The target was the protein with UniProt accession Q58428, or a domain of it.

Target sequence: SGGKDINYIEVNYEIKKGSLFPPGFVDCNENISYNDEVVLIKDDTFLGIGRALMSGFEMKKAKHGALVNIRNVKS

Starting antibody Fv, numbered sequentially along each chain: VH: QITLKESGPTLVKPTQTLTLTCSFSGFSLSTSGVGVGWIRQPPGKALEWLALIDWDDDKYHTTSLKTRLTISKDTSKNQVVLTMTNMDPVDTATYYCAREYYDFWSGSDAFDIWGQGTTVTVSS VL: ELVLTQPPSVSAAPGQKVTISCSGSSSNIENNYVSWYQQLPGTAPKLLIYENNKRPSGIPDRFSGSKSGTSATLGITGLQTGDEADYYCGTWDSYLRAYVFGGGTELTVL

Modelled complex:
Amino acid sequence: SGGKDINYIEVNYEIKKGSLFPPGFVDCNENISYNDEVVLIKDDTFLGIGRALMSGFEMKKAKHGALVNIRNVKS
Amino acid sequence: QITLKESGPTLVKPTQTLTLTCSFSGFSLSTSGVGVGWIRQPPGKALEWLALIDWDDDKYHTTSLKTRLTISKDTSKNQVVLTMTNMDPVDTATYYCAREYYDFWSGSDAFDIWGQGTTVTVSS
Amino acid sequence: ELVLTQPPSVSAAPGQKVTISCSGSSSNIENNYVSWYQQLPGTAPKLLIYENNKRPSGIPDRFSGSKSGTSATLGITGLQTGDEADYYCGTWDSYLRAYVFGGGTELTVL
């Protein structure tokens, strides 16, 4: 669960380094701010770390453009 | 064959509202991944993206002009309409509409087919 | 204010190669696909490159695109006088939630 303070982003696929686009997005902490470090998860499993390209509030309604710069992927 | 054509007044007085219509054929705005955008270009200057409306009726506007721009579509007529309020001489430009093709899964985003443009002069 | 920066002009002789740069940021060039547009004198822009490095049908392979970090580059080899045009980069900016064009580069073939 990690608590509600964590800058989490839930995705629906096994990520790779690069960009997270809207079709791969499921949910996030809406309090994330632009340029925050974020943790990417799937089914409560940590997948990697990225940097937010918009606020979490905006991520939840975005249909265009990358949401996250995925910097590191757990191997 | 895909075409887009801009129509509307070519001369507008300051403070008036400009209404431009983009009429297109060869594609439909009901098709997923398709949108129509408006781009302008003042004489001798760079392209400036203004607004976009997609197949899902989502709308996007350049931040600096957001309060002056309205974009809408009529899918049955294959038309997109741009309205810009409170026109000023600095808004003198050629206005283009262009088809936006967005690959939903990859996030690819480009204006692949453009209209010929219509020149709008804002003058007393 | 320019979100994407391009050199104002470049020039080279017929048959030579030029590159045109486009500098941006993490919210645009680095994480979103870059397109390039060619605008011949007196005409509407035409899509030249999409998805950083892909060519639409009918664009010869002497036009190429690449991207590294927050910078994108258009390459043109075998320059012809018919290549004299303005060239614009464009991409979505995730932070601004808007499409952005560079300031344009005028190519002169001497």

All complexes described here were modeled, and the binding outcomes are predictions drawn from them, not measurements.

The first candidate carried light R97Q, and due to this change the predicted interaction was reinforced. In CDR-L3, Arg97 had formed a salt bridge with target Glu58, but it also sat near the like charge of target Lys61. Glutamine gave up the bridge and hydrogen-bonded to the backbone of target His64. The new bond and the relief from repulsion may have outweighed the loss. This became the current lead.

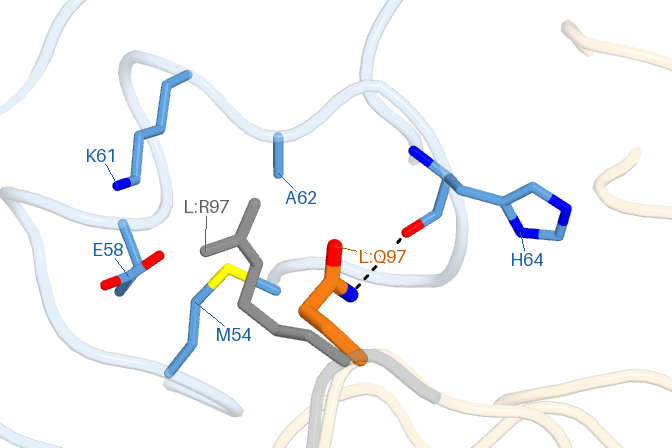
Light R97Q, with the old side chain in gray, the new one in orange, and target Met54, Glu58, Lys61, Ala62 and His64 in blue. In every panel, a dashed line is a polar contact in that particular model; some don't hold up in repeat predictions, and the text doesn't count them.

The next candidate combined heavy Y102Q/W105M with light E30Y/Y95L, and here the changes sharply lowered predicted binding. In CDR-H3, Tyr102 had rested against target His64 and bonded to the Gly65 backbone, whereas glutamine turned to target Pro23 and the Lys63 backbone. Heavy Met105 only grazed target Pro23, where tryptophan had packed. Light Leu95 lost the contact with target Tyr34, and light Tyr30 hardly reached target Asn69. Removing several aromatic surfaces at once probably hurt, though no single change could be blamed. The current lead was kept.

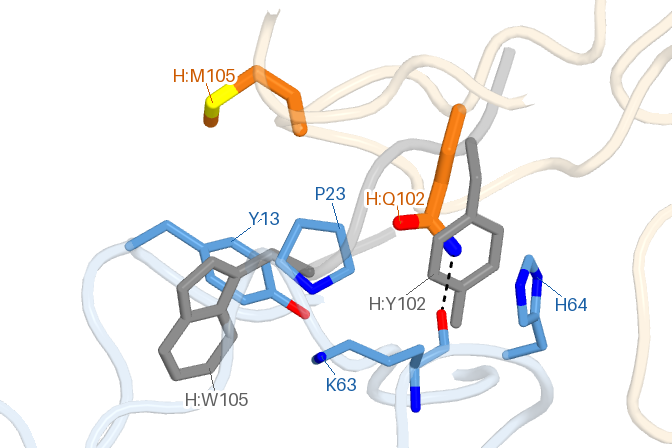
Heavy Y102Q/W105M near target Tyr13, Pro23, Lys63 and His64, with the old binder laid onto the new pose.

Binding-wise, the candidate with heavy Y60E/F104V and light N31S was predicted to be about unchanged. Heavy Glu60 in CDR-H2 lost the tyrosine's packing against target His64, while heavy position 104 stayed at the fringe of target Pro23. In CDR-L1, Ser31 kept the backbone hydrogen bond to target Ser19 but lost the side-chain bond and the packing against target Leu53 and Asn69. New packing elsewhere, heavy Leu52 on target His64 and light Tyr33 on target Phe21, may have compensated. These changes were not carried forward.

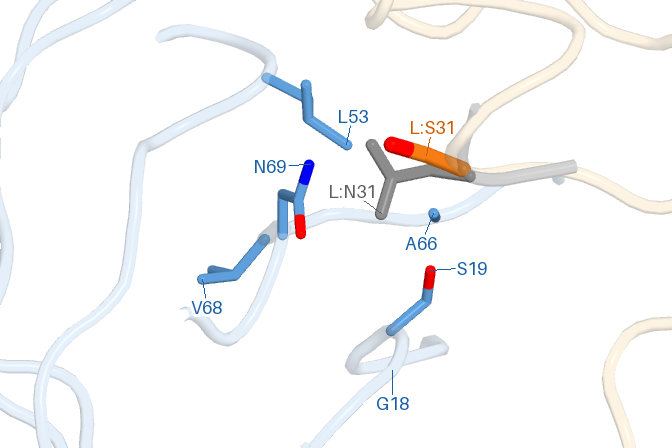
Light N31S with target Gly18, Ser19, Leu53, Ala66, Val68 and Asn69.

Light S94T/Q97R/A98V, modeled against the target, showed a large loss in predicted affinity. Within CDR-L3, Thr94 kept serine's bond to the target Ala66 backbone and added packing against target Leu53. Light Arg97 traded the target His64 backbone bond for the Glu58 salt bridge, and light position 98 had no stable contact before or after. Farther away, heavy Trp105 lost its packing on target Pro23. The branched side chains may have disturbed the loop, but the contacts did not clearly explain so large a drop. The candidate was set aside.

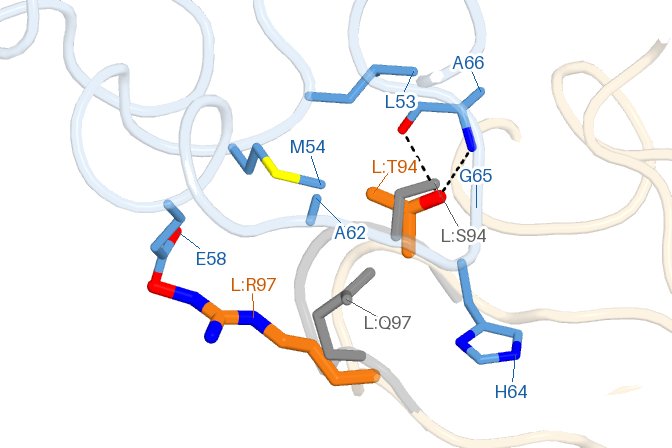
Light S94T/Q97R with target Leu53, Met54, Glu58, Ala62, His64, Gly65 and Ala66.

Due to heavy S30T/V34M/G107A and light E51D/Q97R, the modeled interaction was slightly reinforced. In CDR-H3, Gly107 had only brushed target Phe21, and alanine's methyl group now packed against it. Heavy Phe104 also gained packing on target Pro22. Light Arg97 again exchanged the target His64 bond for the Glu58 salt bridge, while the other changed positions had no stable target contact. Better nonpolar packing was a plausible cause, although no change was isolated. This became the current lead, with arginine back at light position 97.

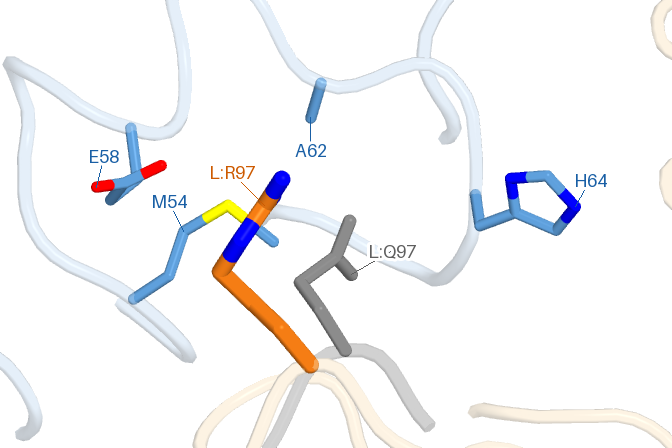
Light Q97R with target Met54, Glu58, Ala62 and His64.

Heavy A107G/D109E with light L96K kept predicted binding steady. Heavy Gly107 gave up the packing against target Phe21. In the same loop, Glu109 reached target His64 to pack and hydrogen-bond, where the shorter aspartate had only skimmed it. Light position 96 in CDR-L3 made no lasting target contact as leucine or lysine. The current lead stayed.

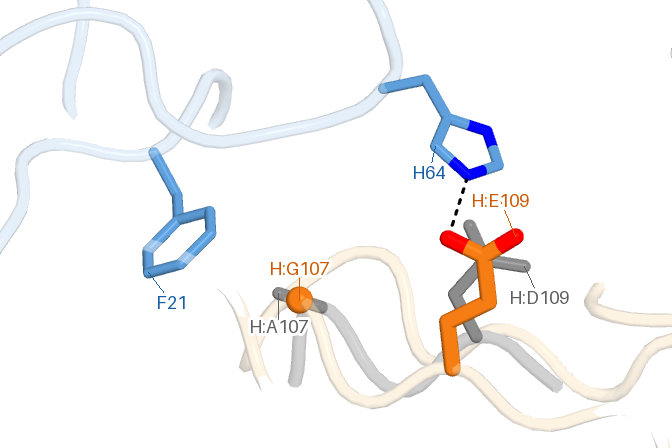
Heavy A107G/D109E with target Phe21 and His64.

In predicted binding, the candidate with heavy A107G/D109Q and light L96K was essentially unchanged. The packing on target Phe21 was lost again, and heavy Gln109, like aspartate, only skimmed target His64. Because this fared much like the glutamate version, that version's extra hydrogen bond seemed to be worth little. Nothing was carried forward.

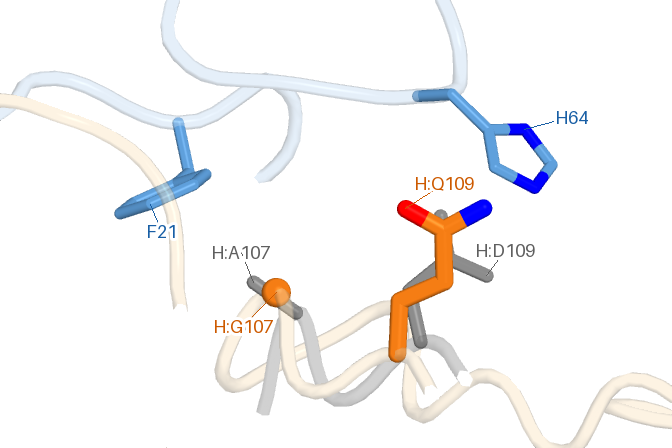
Heavy A107G/D109Q with target Phe21 and His64.

Heavy A107G with light E30Y/L96K, assessed against the target, gave a loss in computed affinity. Light Tyr30 in CDR-L1 packed against target Asn69, which glutamate had scarcely touched, while heavy Gly107 drew away from target Phe21. Heavy A107G and light L96K had been tolerated in the previous two candidates, so suspicion fell on the tyrosine despite its added contact. Its bulk or the missing negative charge may have mattered. The current lead was retained.

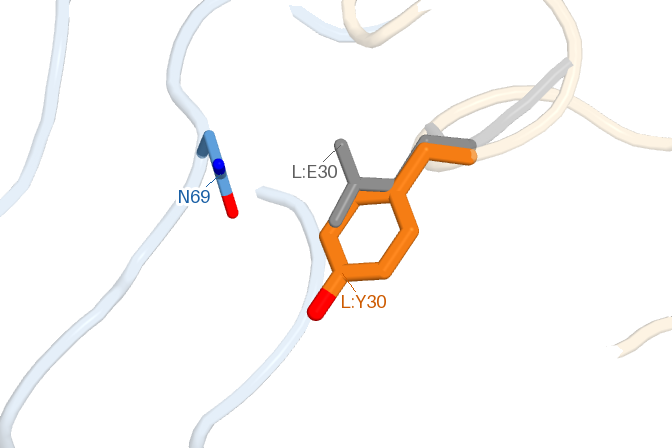
Light E30Y with target Asn69.

Due to heavy W55Y/F104Y, the predicted interaction was slightly reinforced. In CDR-H2, Trp55 had grazed target Lys63, and tyrosine made no stable contact there. Heavy Tyr104 packed on target Pro22 and Pro23 as phenylalanine had, preserving a typically favorable pairing of aromatic and proline rings. Heavy Asp54 lost a salt bridge to target Lys63, and the contacts offered no clear reason for the gain. Both changes entered the current lead.

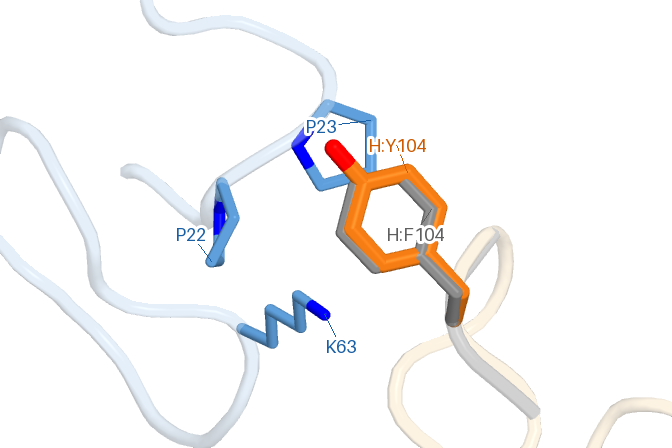
Heavy F104Y with target Pro22, Pro23 and Lys63.

Heavy W105R/A107G with light L96K lowered predicted binding slightly. Heavy Trp105 had lain against target Pro23, which arginine hardly touched, and neighboring Tyr104 lost its packing on target Pro22 and Pro23. Heavy Gly107 again released target Phe21, though light Tyr33 gained contact with it. The flat tryptophan ring probably suited the prolines better than a flexible, charged side chain. These changes were dropped.

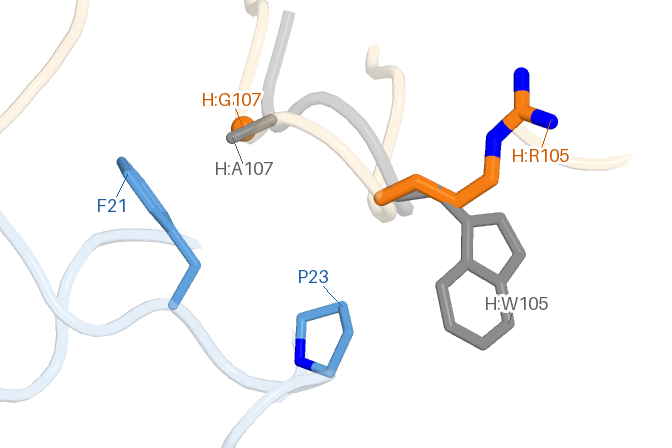
Heavy W105R/A107G with target Phe21 and Pro23.

Binding-wise, the heavy A110Y candidate was predicted to be improved. Neither alanine nor tyrosine at this CDR-H3 position made stable contact with the target, and heavy Tyr102 lost a bond to the target Lys63 backbone. The contacts therefore did not explain the gain, although the larger side chain might have supported the loop's shape. This became the current lead.

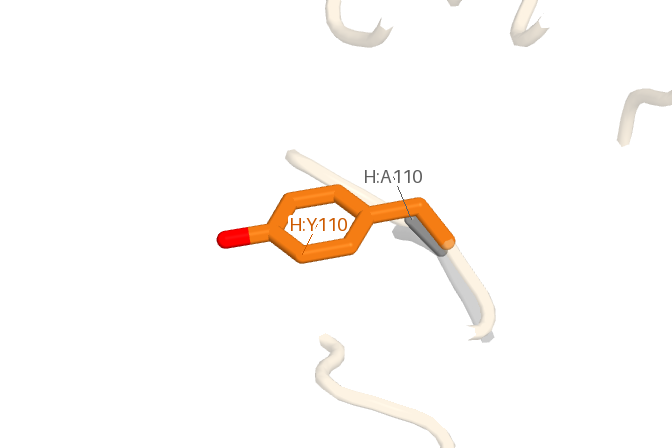
Heavy A110Y, with no target residue close enough to be drawn.

Light W92Y, modeled against the target, showed no appreciable change in predicted affinity. In CDR-L3, tyrosine kept tryptophan's packing on target His64 and extended it to Gly65. Heavy Tyr60 gained contacts with target His64, while heavy Asp109 lost its hydrogen bond to that residue and heavy Tyr102 its bond to the target Gly65 backbone. Either aromatic ring appeared to serve, and the current lead kept tryptophan.

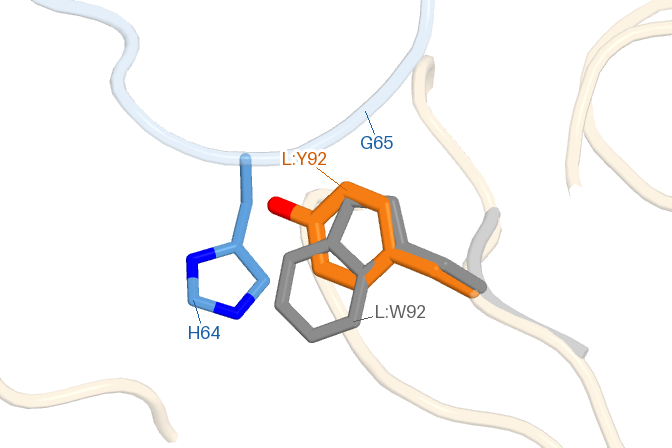
Light W92Y with target His64 and Gly65.

Due to heavy A107G/Y110A and light L96K, the computed interaction was slightly undermined. The only contact lost was that of heavy Ala107 with target Phe21, since heavy position 110 and light position 96 remained without stable partners. As the glycine and lysine had been tolerated together before, the result was consistent with an indirect benefit from heavy Tyr110. The current lead stayed.

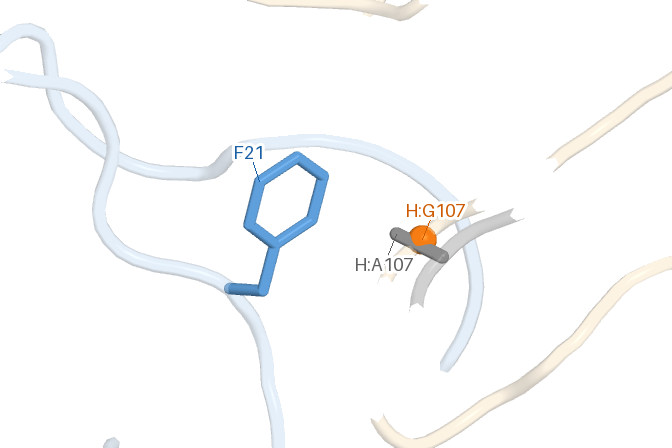
Heavy A107G with target Phe21.

Light Y95F kept predicted binding steady. Phenylalanine in CDR-L3 packed against target Tyr34 as tyrosine had, and its backbone gained a hydrogen bond with the target Leu53 backbone. The hydroxyl thus seemed dispensable as long as the ring remained. The change was not adopted.

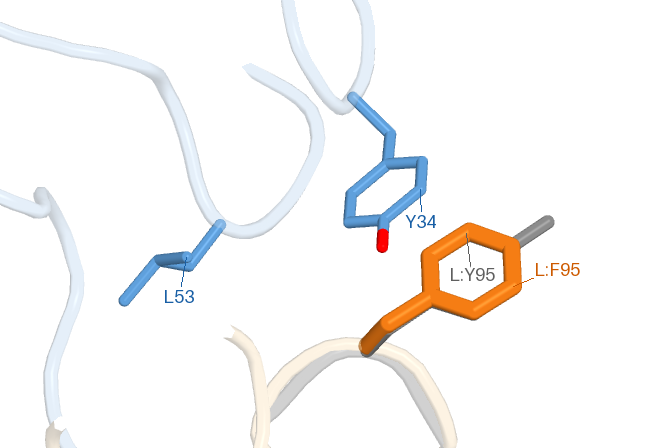
Light Y95F with target Tyr34 and Leu53.

The best design overall was the lead established by heavy A110Y. It differed from the start by heavy S30T/V34M/W55Y/F104Y/G107A/A110Y and light E51D. It was predicted to bind far better than the start, and its interface was modeled with confidence.

Final sequence: VH: QITLKESGPTLVKPTQTLTLTCSFSGFSLTTSGMGVGWIRQPPGKALEWLALIDYDDDKYHTTSLKTRLTISKDTSKNQVVLTMTNMDPVDTATYYCAREYYDYWSASDYFDIWGQGTTVTVSS VL: ELVLTQPPSVSAAPGQKVTISCSGSSSNIENNYVSWYQQLPGTAPKLLIYDNNKRPSGIPDRFSGSKSGTSATLGITGLQTGDEADYYCGTWDSYLRAYVFGGGTELTVL

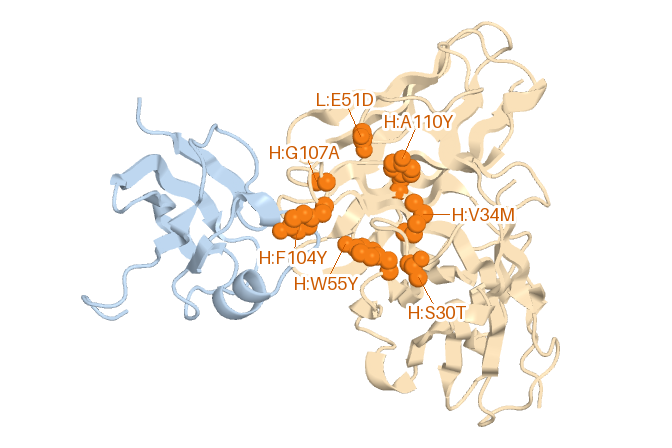
The whole final complex, with the target in pale blue, the binder in pale orange and the side chains that differ from the start as orange spheres.

Taken together, the predictions favored a binder that covered target Phe21, Pro22 and Pro23 with CDR-H3, using aromatic rings at heavy 104 and 105 and, less critically, alanine at heavy 107. Target His64 was met by heavy Tyr102, heavy Asp109 and either tryptophan or tyrosine at light 92, and target Tyr34 by tyrosine or phenylalanine at light 95. Tyrosine at heavy 110 was favored even without a stable target contact.

Polar contacts completed the modeled interface. Heavy Asp56 and Asp58 paired with target Lys63, light Asn31 bonded to target Ser19, and light Asn32 and Ser94 bonded to the target Ala66 backbone. At light 97, glutamine was favored as a lone change, although the best design carried arginine paired with target Glu58.

The predictions disfavored stripping several interface aromatics at once, as well as the light S94T/Q97R/A98V combination. Every candidate that replaced heavy Trp105 or put tyrosine at light 30 also fared worse, though neither change was tested alone.